# Reading a minibinder's interface with an IS200-like transposase domain

The starting design is an 86-residue minibinder that rests a loop, two strands and part of a helix against its target, a Transposase IS200-like domain-containing protein from Lysinibacillus. All structures and binding changes here come from a computational model, and none is measured.

Target sequence: MENLNEPIQVIYYIVFVTRYKRAIFADKEATDLVKSALSNTQEKGILQINSLDIGDCYINLVCNCEPSKSPNQIVSILKRASYQAILKKMPSLNSLWARNVILRTFPISSNELDDFLMTIKRRG

Starting binder sequence: NNSLLKMNIGYDSLSKQIRVTITGEEKIDLEKIEKELSKALGRPVEALEGKSPNTVVVRAPEKYAEKVKKWAKKNKIKIKIRKVKQ

Folding the sequences together gives this model.
């Protein structure tokens, strides 16, 4: 049965920064593992990743989600999948992501991303 | 210490930056590398711990690649150069 009305989707603009700004994604294998894991979280009509930018210490992505998923659920799905993938390469890693996140429904400029990254403290 | 350090310089064509990865046998002093490279390049740079304490990553505009190489040679660090794709 075809639906002539587009289903309602919420667009989220999300930034995760690694704990202590560790440059985990300077390693290509780590980047590839996370790309694959995030791709595998996609489910048509439920969660789609529209763009994905992985820097040395951050992930900057845009996704469409069905309205029934809360912001907390989206963050949990993405953080858990990426963390589980990284554990395959770094099995002793206690946590991947810093507590601070950007999650909102409008675009994040490059200046805003840079400012956000400056708020995350490096290890010691 | 320099005889146990290796450096990889990757070019990020999208951003016109280099990614400098320094790897050692033991924990690398992040702040020491940051200060030394900032001095060598004549500008502040940020040094980040990599996937382990033995790895440090620094980004800089690609025009600083020769100064980074000179610094590495002065410190007897072996250099590899690679292109980086996003």
């Amino acid at each position: 049965m075809e639906n002539l009305n587009e289903p309602i989707q919420v667009i989220y603009y999300i930034v995760f920064v690694t704990r202590y700004k560790r440059a985990i994604f300077a390693d290509k294998e780590a980047t590839d593992l996370v790309k694959s894991a995030l791709s595998n979280t996609q489910e048509k009509g439920i969660l789609q990743i529209n763009s994905l930018d992985i820097g040395d210490c951050y992930i900057n992505l845009v996704c469409n989600c069905e309205p029934s998923k809360s912001p907390n659920q989206i963050v949990s799905i993405l953080k858990r999948a990426s963390y589980q993938a990284i554990l395959k390469k770094m099995p002793s890693l206690n946590s991947l992501w810093a507590r601070n996140v950007i999650l909102r429904t409008f675009p994040i400029s490059s200046n805003e991303l840079d400012d956000f990254l400056m708020t995350i403290k490096r290890r010691g | 210490n320099n005889s146990l350090l290796k450096m990889n310089i990757g070019y990020d064509s999208l951003s016109k930056q280099i990614r400098v990865t320094i790897t050692g046998e033991e924990k690398i002093d992040l702040e020491k590398i940051e200060k030394e490279l900032s001095k060598a390049l004549g500008r502040p740079v940020e040094a980040l711990e990599g996937k382990s304490p033995n790895t440090v990553v620094v980004r800089a505009p690609e025009k600083y690649a020769e100064k980074v190489k000179k610094w590495a040679k002065k410190n007897k660090i072996k250099i590899k150069i690679r292109k980086v794709k996003q």

The binder's loop from Glu46 to Lys51 makes much of the contact, running along the target's Lys21, Arg22 and Ala23 and reaching its Arg122 at one end and its Asp27, Lys89 and Met90 at the other. From the binder's strands, Arg19 and Arg59 form salt bridges with target Asp56, while Val57 lies against target Ala23 and Ala26. From the binder's first helix, Leu30 and Glu34 meet target Arg122.

Each design below is built on, and compared with, the best one so far, called the parent sequence.

## Phenylalanine in place of Arg19

What happens with phenylalanine in place of Arg19, on the binder's first strand? Computed binding goes down sharply. The arginine lies against target Ala26 and pairs its charge with target Asp56, whereas the variant cannot be placed on the target with confidence. An aromatic ring offers a carboxylate neither a positive charge nor a conventional hydrogen bond, which probably explains the loss. Arg19 stays.

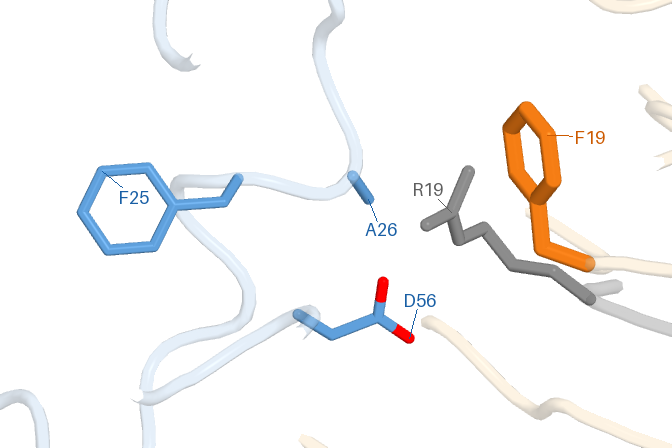
Phenylalanine in place of binder Arg19 near target Phe25, Ala26 and Asp56, with the old side chain gray, the new one orange and the target's residues blue. Dashes in these pictures mark polar contacts in a single prediction; the text follows the consensus of the predictions, so the two can differ.

## Alanine in place of Glu34

How does alanine in place of Glu34, in the first helix, fare? It scores far below the parent sequence. The glutamate forms a salt bridge with target Arg122, and with alanine the model finds no reliable arrangement of the complex. A methyl group is short and nonpolar, so it presumably leaves that arginine without a useful partner. The change is dropped.

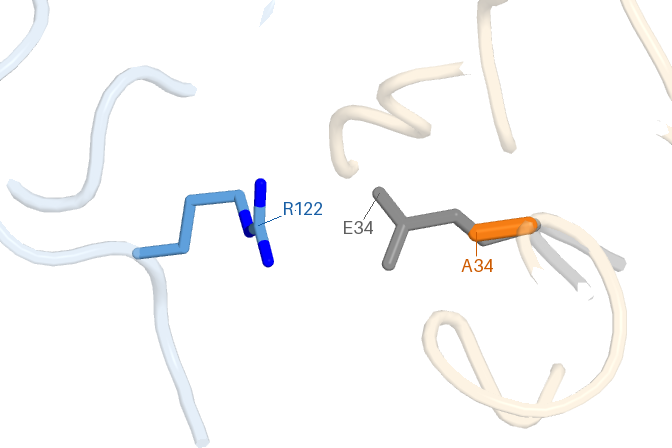
Alanine in place of binder Glu34, shown with target Arg122.

## Serine in place of Leu5

And serine in place of Leu5, in the loop at the binder's N-terminus? Computed binding goes up. Neither the greasy leucine nor the small, polar serine keeps a steady contact with the target, so the contacts do not explain the gain. This design becomes the parent sequence.

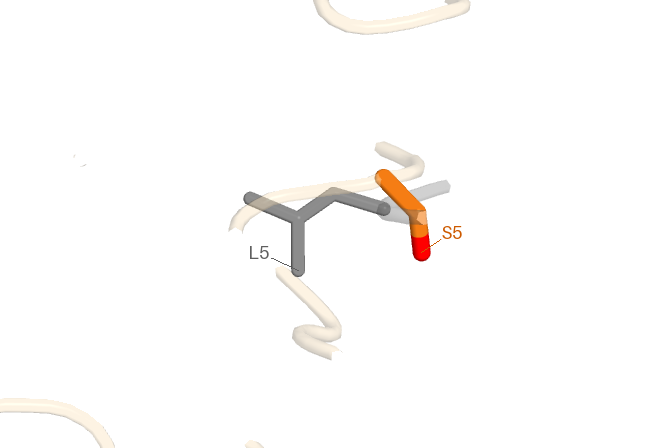
Serine in place of binder Leu5, with no target residue close enough to draw.

## Isoleucine in place of Thr21

What does isoleucine in place of Thr21 do on the first strand? The change is predicted to be tolerated, with about the same result as before. Threonine has no lasting contact with the target, and isoleucine only grazes target Ala26. Both are branched side chains that suit a strand, and the added touch seems too light to matter. The parent sequence keeps its threonine.

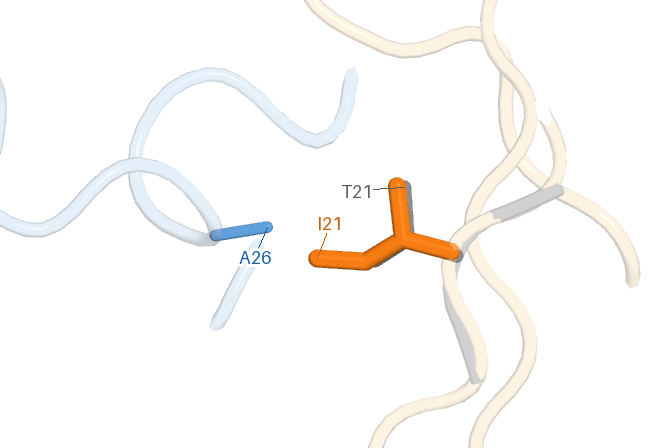
Isoleucine in place of binder Thr21, beside target Ala26.

## Arginine in place of Glu49

Which way does arginine in place of the loop residue Glu49 move the prediction? It is expected to hurt. In the parent sequence, the glutamate lies along target Arg22 and forms salt bridges with both Arg22 and Arg123. Arginine keeps the backbone hydrogen bond to target Ala23 and gains a hydrogen bond to the backbone of target Gly124, but the salt bridges are gone. The new bond apparently cannot make up for bringing a positive charge into a positive patch, and Glu49 remains.

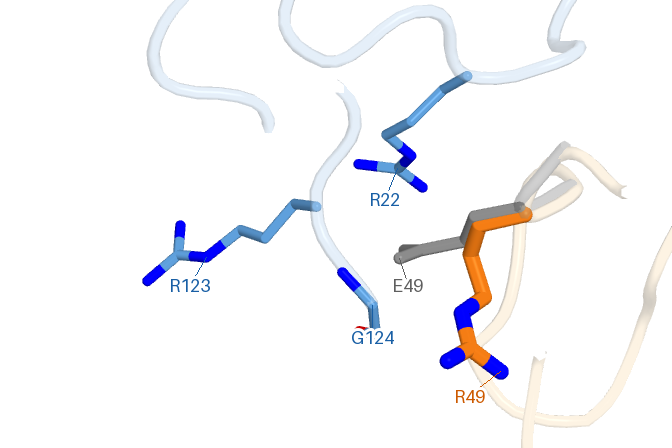
Arginine in place of binder Glu49, with target Arg22, Arg123 and Gly124.

## Valine in place of Gly50

Next door in the same loop, what about valine in place of Gly50? The change is predicted to be severely damaging. In the parent sequence the glycine just brushes target Arg22 and Ala23, and with valine the binder's position becomes uncertain. Glycine needs almost no room and allows backbone angles that other residues resist, so valine may crowd the target or bend the loop out of shape. The glycine is retained.

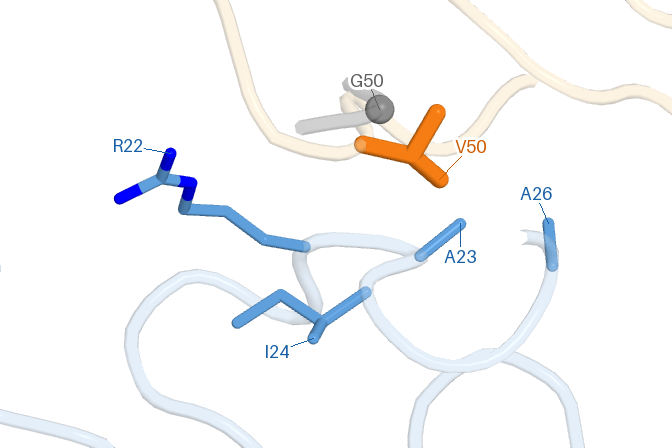
Valine in place of binder Gly50, laid onto the earlier design's pose near target Arg22, Ala23, Ile24 and Ala26.

## Serine in place of Asn2

Does serine in place of Asn2, near the start of the chain, make a difference? Computed binding stays about level. One small polar residue replaces another, and neither holds a contact with the target. The change is not carried forward.

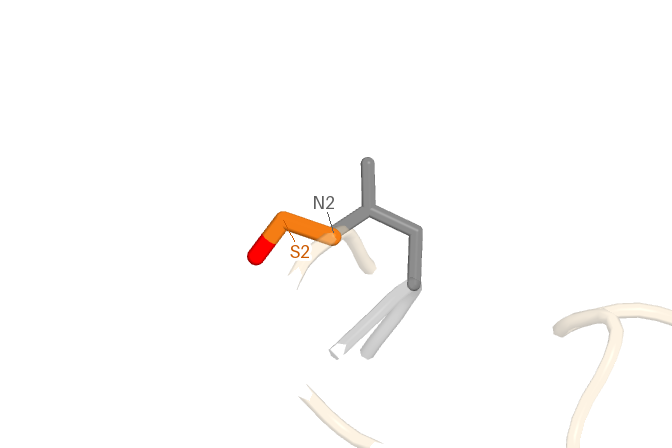
Serine in place of binder Asn2, with no target residue near enough to show.

## Aspartate in place of Glu49, glutamate in place of Arg59

What follows from aspartate in place of Glu49 in the loop, together with glutamate in place of Arg59 on the second strand? The pair scores far below the parent sequence, and no dependable complex emerges. Aspartate keeps the negative charge but has less reach toward target Arg22 and Arg123. Glutamate at 59 reverses the charge that pairs with target Asp56, which could turn attraction into repulsion. Either or both may be responsible, and neither is kept.

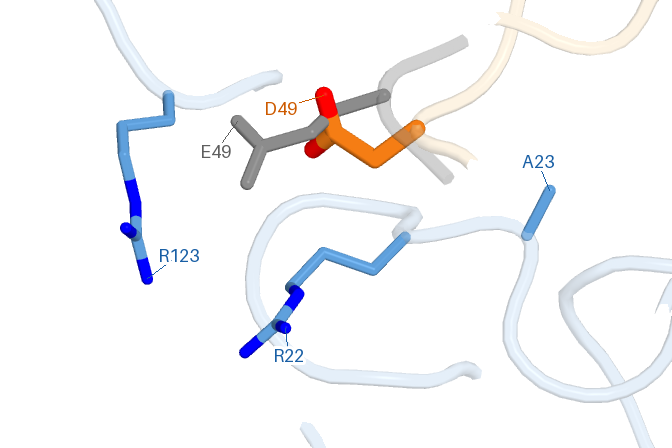
Aspartate in place of binder Glu49, laid onto the earlier design's pose with target Arg22, Ala23 and Arg123.

## Asparagine in place of Glu49, leucine in place of Gly50

How does the loop respond to asparagine in place of Glu49 plus leucine in place of Gly50? Computed binding falls steeply, and the model cannot settle on how the binder sits. Asparagine lacks the charge for salt bridges with target Arg22 and Arg123, while leucine adds bulk close to target Arg22 and Ala23. The result agrees with the earlier single changes at these positions, though it cannot tell us how much each contributes. The parent sequence stands.

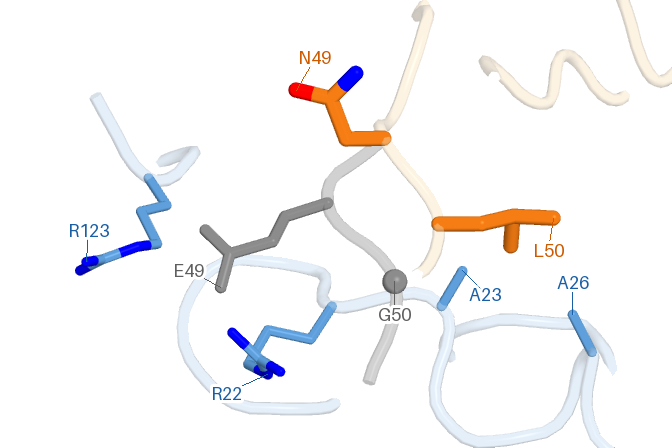
Asparagine in place of binder Glu49 and leucine in place of Gly50, with target Arg22, Ala23, Ala26 and Arg123.

## Serine in place of Asn2, arginine in place of Lys6

What if serine in place of Asn2 comes with arginine in place of Lys6, both in the N-terminal loop? The design scores about even with the parent sequence. Both changes preserve the character of the side chain, polar at 2 and positive at 6, and neither position engages the target steadily before or after. Both are set aside.

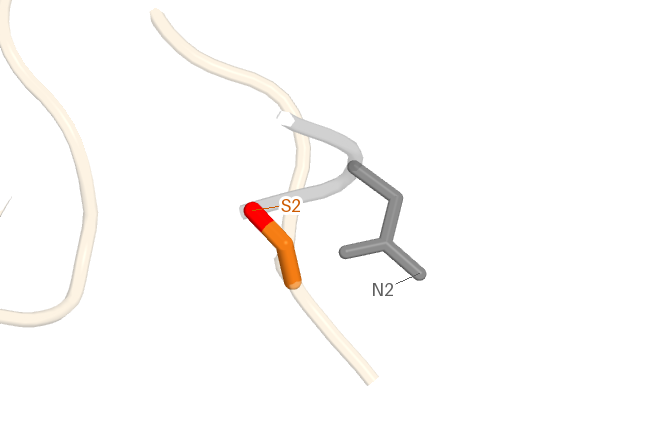
Serine in place of binder Asn2, with the old binder laid onto the new pose and no target residue within drawing range.

## Glutamine in place of Glu34, isoleucine in place of Lys51

What comes of glutamine in place of Glu34 in the helix, with isoleucine in place of Lys51 in the loop? Together they are predicted to be advantageous. Glutamine trades the salt bridge with target Arg122 for a hydrogen bond. Set beside the alanine result, this suggests that position 34 needs a long polar side chain more than it needs a charge.

At 51, lysine forms a salt bridge with target Asp27 but also sits near the like charge of target Lys89. Isoleucine gives up both, keeps the backbone hydrogen bond to target Arg22, and nestles against target Asp27, Lys89 and Met90. Less repulsion and a snug nonpolar fit could account for the gain, but neither change is tested alone. Both enter the parent sequence.

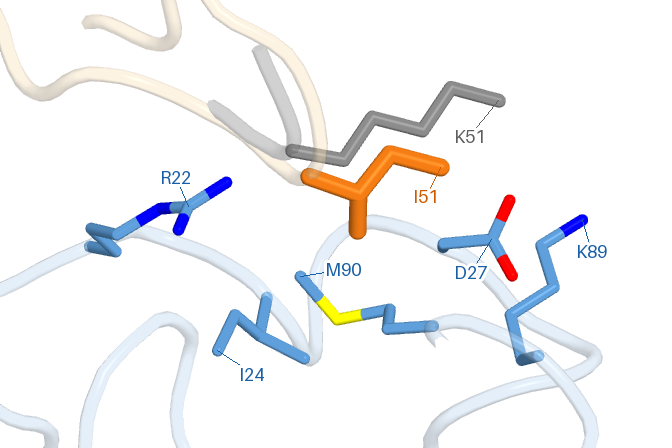
Isoleucine in place of binder Lys51, among target Arg22, Ile24, Asp27, Lys89 and Met90.

## Serine in place of Asn2, with Gln34 and Ile51 present

On this parent sequence, what does serine in place of Asn2 do? It is expected neither to help nor to hurt. Position 2 still makes no sustained contact with the target, whichever residue it holds, and the asparagine stays.

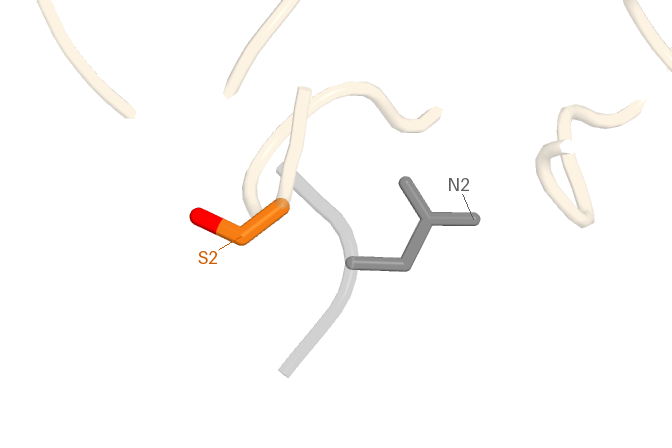
Serine in place of binder Asn2, with no target residue close enough to appear.

## Lysine in place of Ala47

How about lysine in place of Ala47, in the central loop? Computed binding drops a long way. The alanine's backbone forms a hydrogen bond with target Arg122, and the lysine variant has no trustworthy placement on the target. Lysine has the same backbone atoms, so the likely trouble is its long, positive side chain next to that arginine. Ala47 is kept.

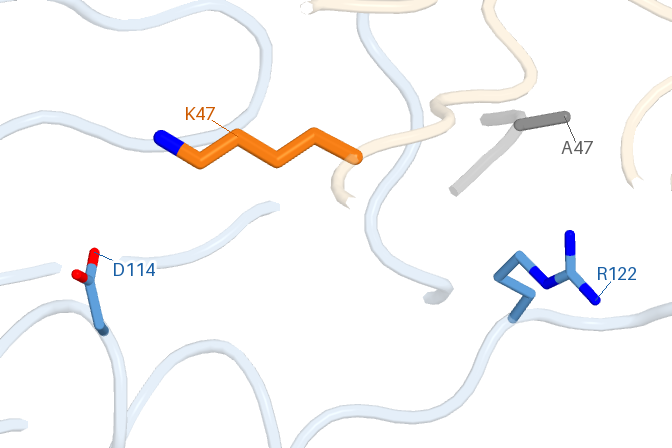
Lysine in place of binder Ala47, laid onto the earlier design's pose near target Asp114 and Arg122.

## Glycine in place of Glu46, isoleucine in place of Leu48

On either side of that alanine, what is the effect of glycine in place of Glu46 and isoleucine in place of Leu48? The combination is predicted to be very damaging, leaving the binding arrangement unresolved. Glycine removes the side chain that forms a salt bridge with target Lys21, and may loosen the loop. Leucine fits among target Lys21, Cys57 and Arg122, where isoleucine, which branches nearer the backbone, may fit less well. The two effects cannot be separated, and both changes are discarded.

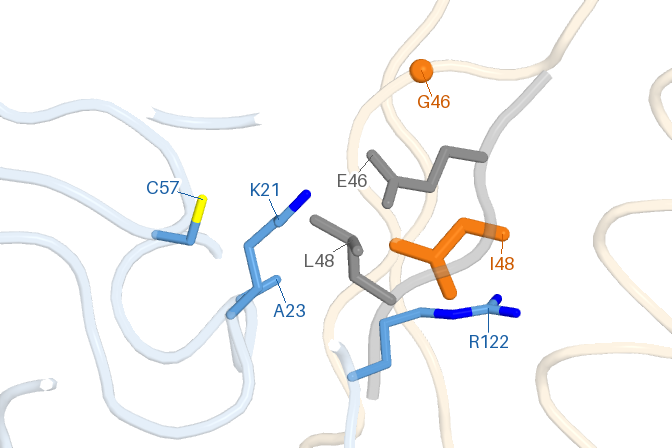
Isoleucine in place of binder Leu48 and glycine in place of Glu46, laid onto the earlier design's pose with target Lys21, Ala23, Cys57 and Arg122.

## Alanine in place of Ser15

What does alanine in place of Ser15 do, in the loop before the first strand? It scores above the parent sequence. Position 15 has no steady contact with the target in either form, but its neighbors gain some. Binder Ile9 now rests on target Met118, and binder Tyr11 forms a hydrogen bond with target Lys21 and a backbone hydrogen bond with target Asp114.

Elsewhere, binder Glu49 no longer lies closely along target Arg22, although their salt bridge survives. Removing the serine hydroxyl may favor a loop shape that brings more of the binder to the target. This design is the new parent sequence.

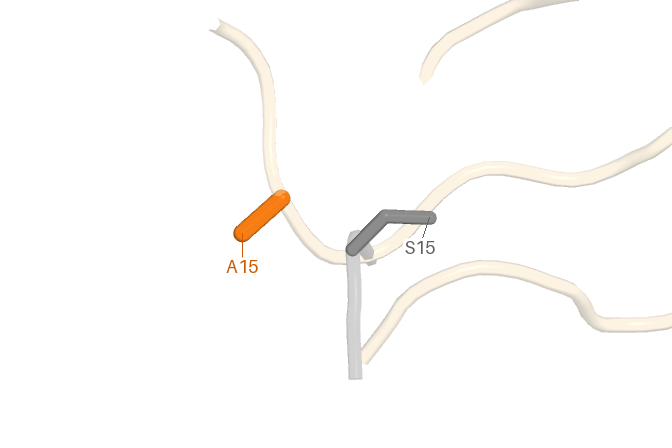
Alanine in place of binder Ser15, with no target residue near enough to draw.

## Glutamine in place of Arg19

On the first strand, how does glutamine in place of Arg19 compare? Computed binding goes down. Glutamine still lies against target Ala26, but offers target Asp56 only a hydrogen bond where arginine makes a salt bridge. The newly gained contacts of binder Ile9 and Tyr11 disappear as well. Taken with phenylalanine, this suggests that a polar side chain can preserve the complex while a positive one serves it better. Arginine remains.

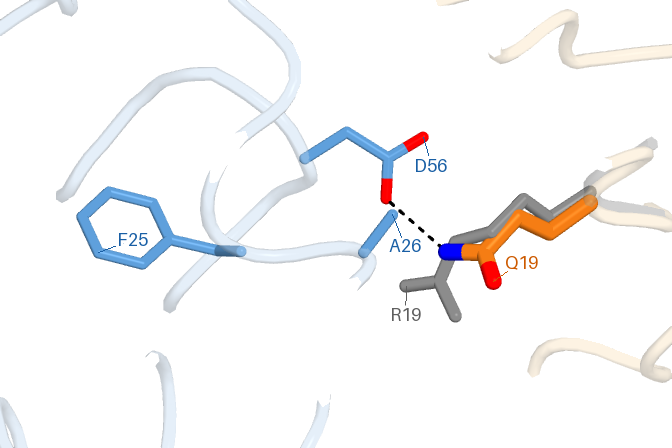
Glutamine in place of binder Arg19, with target Phe25, Ala26 and Asp56.

## Tryptophan in place of Val57

What happens with tryptophan in place of Val57, on the second strand? It is expected to hurt badly. Valine sits against target Ala23 and Ala26, whereas the tryptophan variant yields no convincing complex. The large ring system probably overfills this space and holds the surrounding contacts apart. Val57 stays.

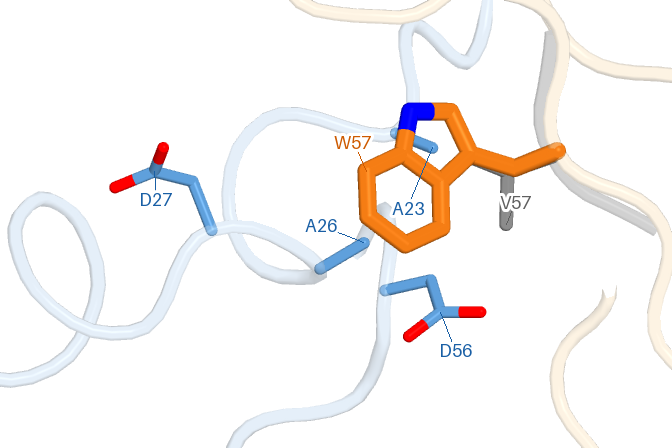
Tryptophan in place of binder Val57, near target Ala23, Ala26, Asp27 and Asp56.

## What this target wants from a binder

The best design overall carries serine in place of Leu5, alanine in place of Ser15, glutamine in place of Glu34 and isoleucine in place of Lys51. Its computed binding is far above that of the starting design, and its interface is predicted with confidence.

Final binder sequence: NNSLSKMNIGYDSLAKQIRVTITGEEKIDLEKIQKELSKALGRPVEALEGISPNTVVVRAPEKYAEKVKKWAKKNKIKIKIRKVKQ

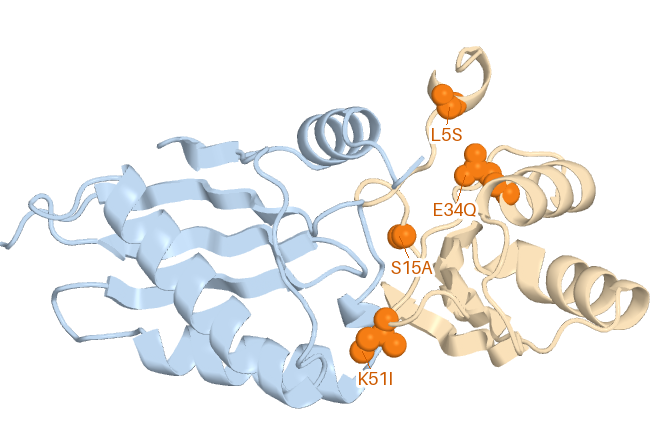
The whole final complex, with the target pale blue, the binder pale orange and the side chains that differ from the start as orange spheres.

The predictions favor a binder loop that follows the target's Lys21 to Ala23 closely, with backbone hydrogen bonds to target Arg22, Ala23 and Arg122. That loop does best with a small residue at 47, glutamate at 49 facing the target's arginines, and glycine at 50. Glutamate at 46 and leucine at 48 are worth keeping, although they are only changed together. Nonpolar isoleucine at 51, against target Met90, is favored in combination with glutamine at 34, a long polar partner for target Arg122.

On the binder's strands, the predictions favor arginine at 19 facing target Asp56 and compact valine at 57 against target Ala23 and Ala26. Arginine at 59 also pairs with that aspartate, though its role is not isolated.

In the final model, binder Ile9, Tyr11, Asp12 and Ser13 extend the interface along the target helix from Ser110 to Met118, and binder Glu31 forms a salt bridge with target Arg122. None of these is changed directly. Serine at 5 and alanine at 15 are favored without steady contacts of their own, so positions off the interface deserve attention too.

What the predictions advise against is positive charge at binder positions 47 or 49, bulk at 50 or 57, loss of the positive charge at 19, and cutting position 34 back to a side chain too short to reach its partner.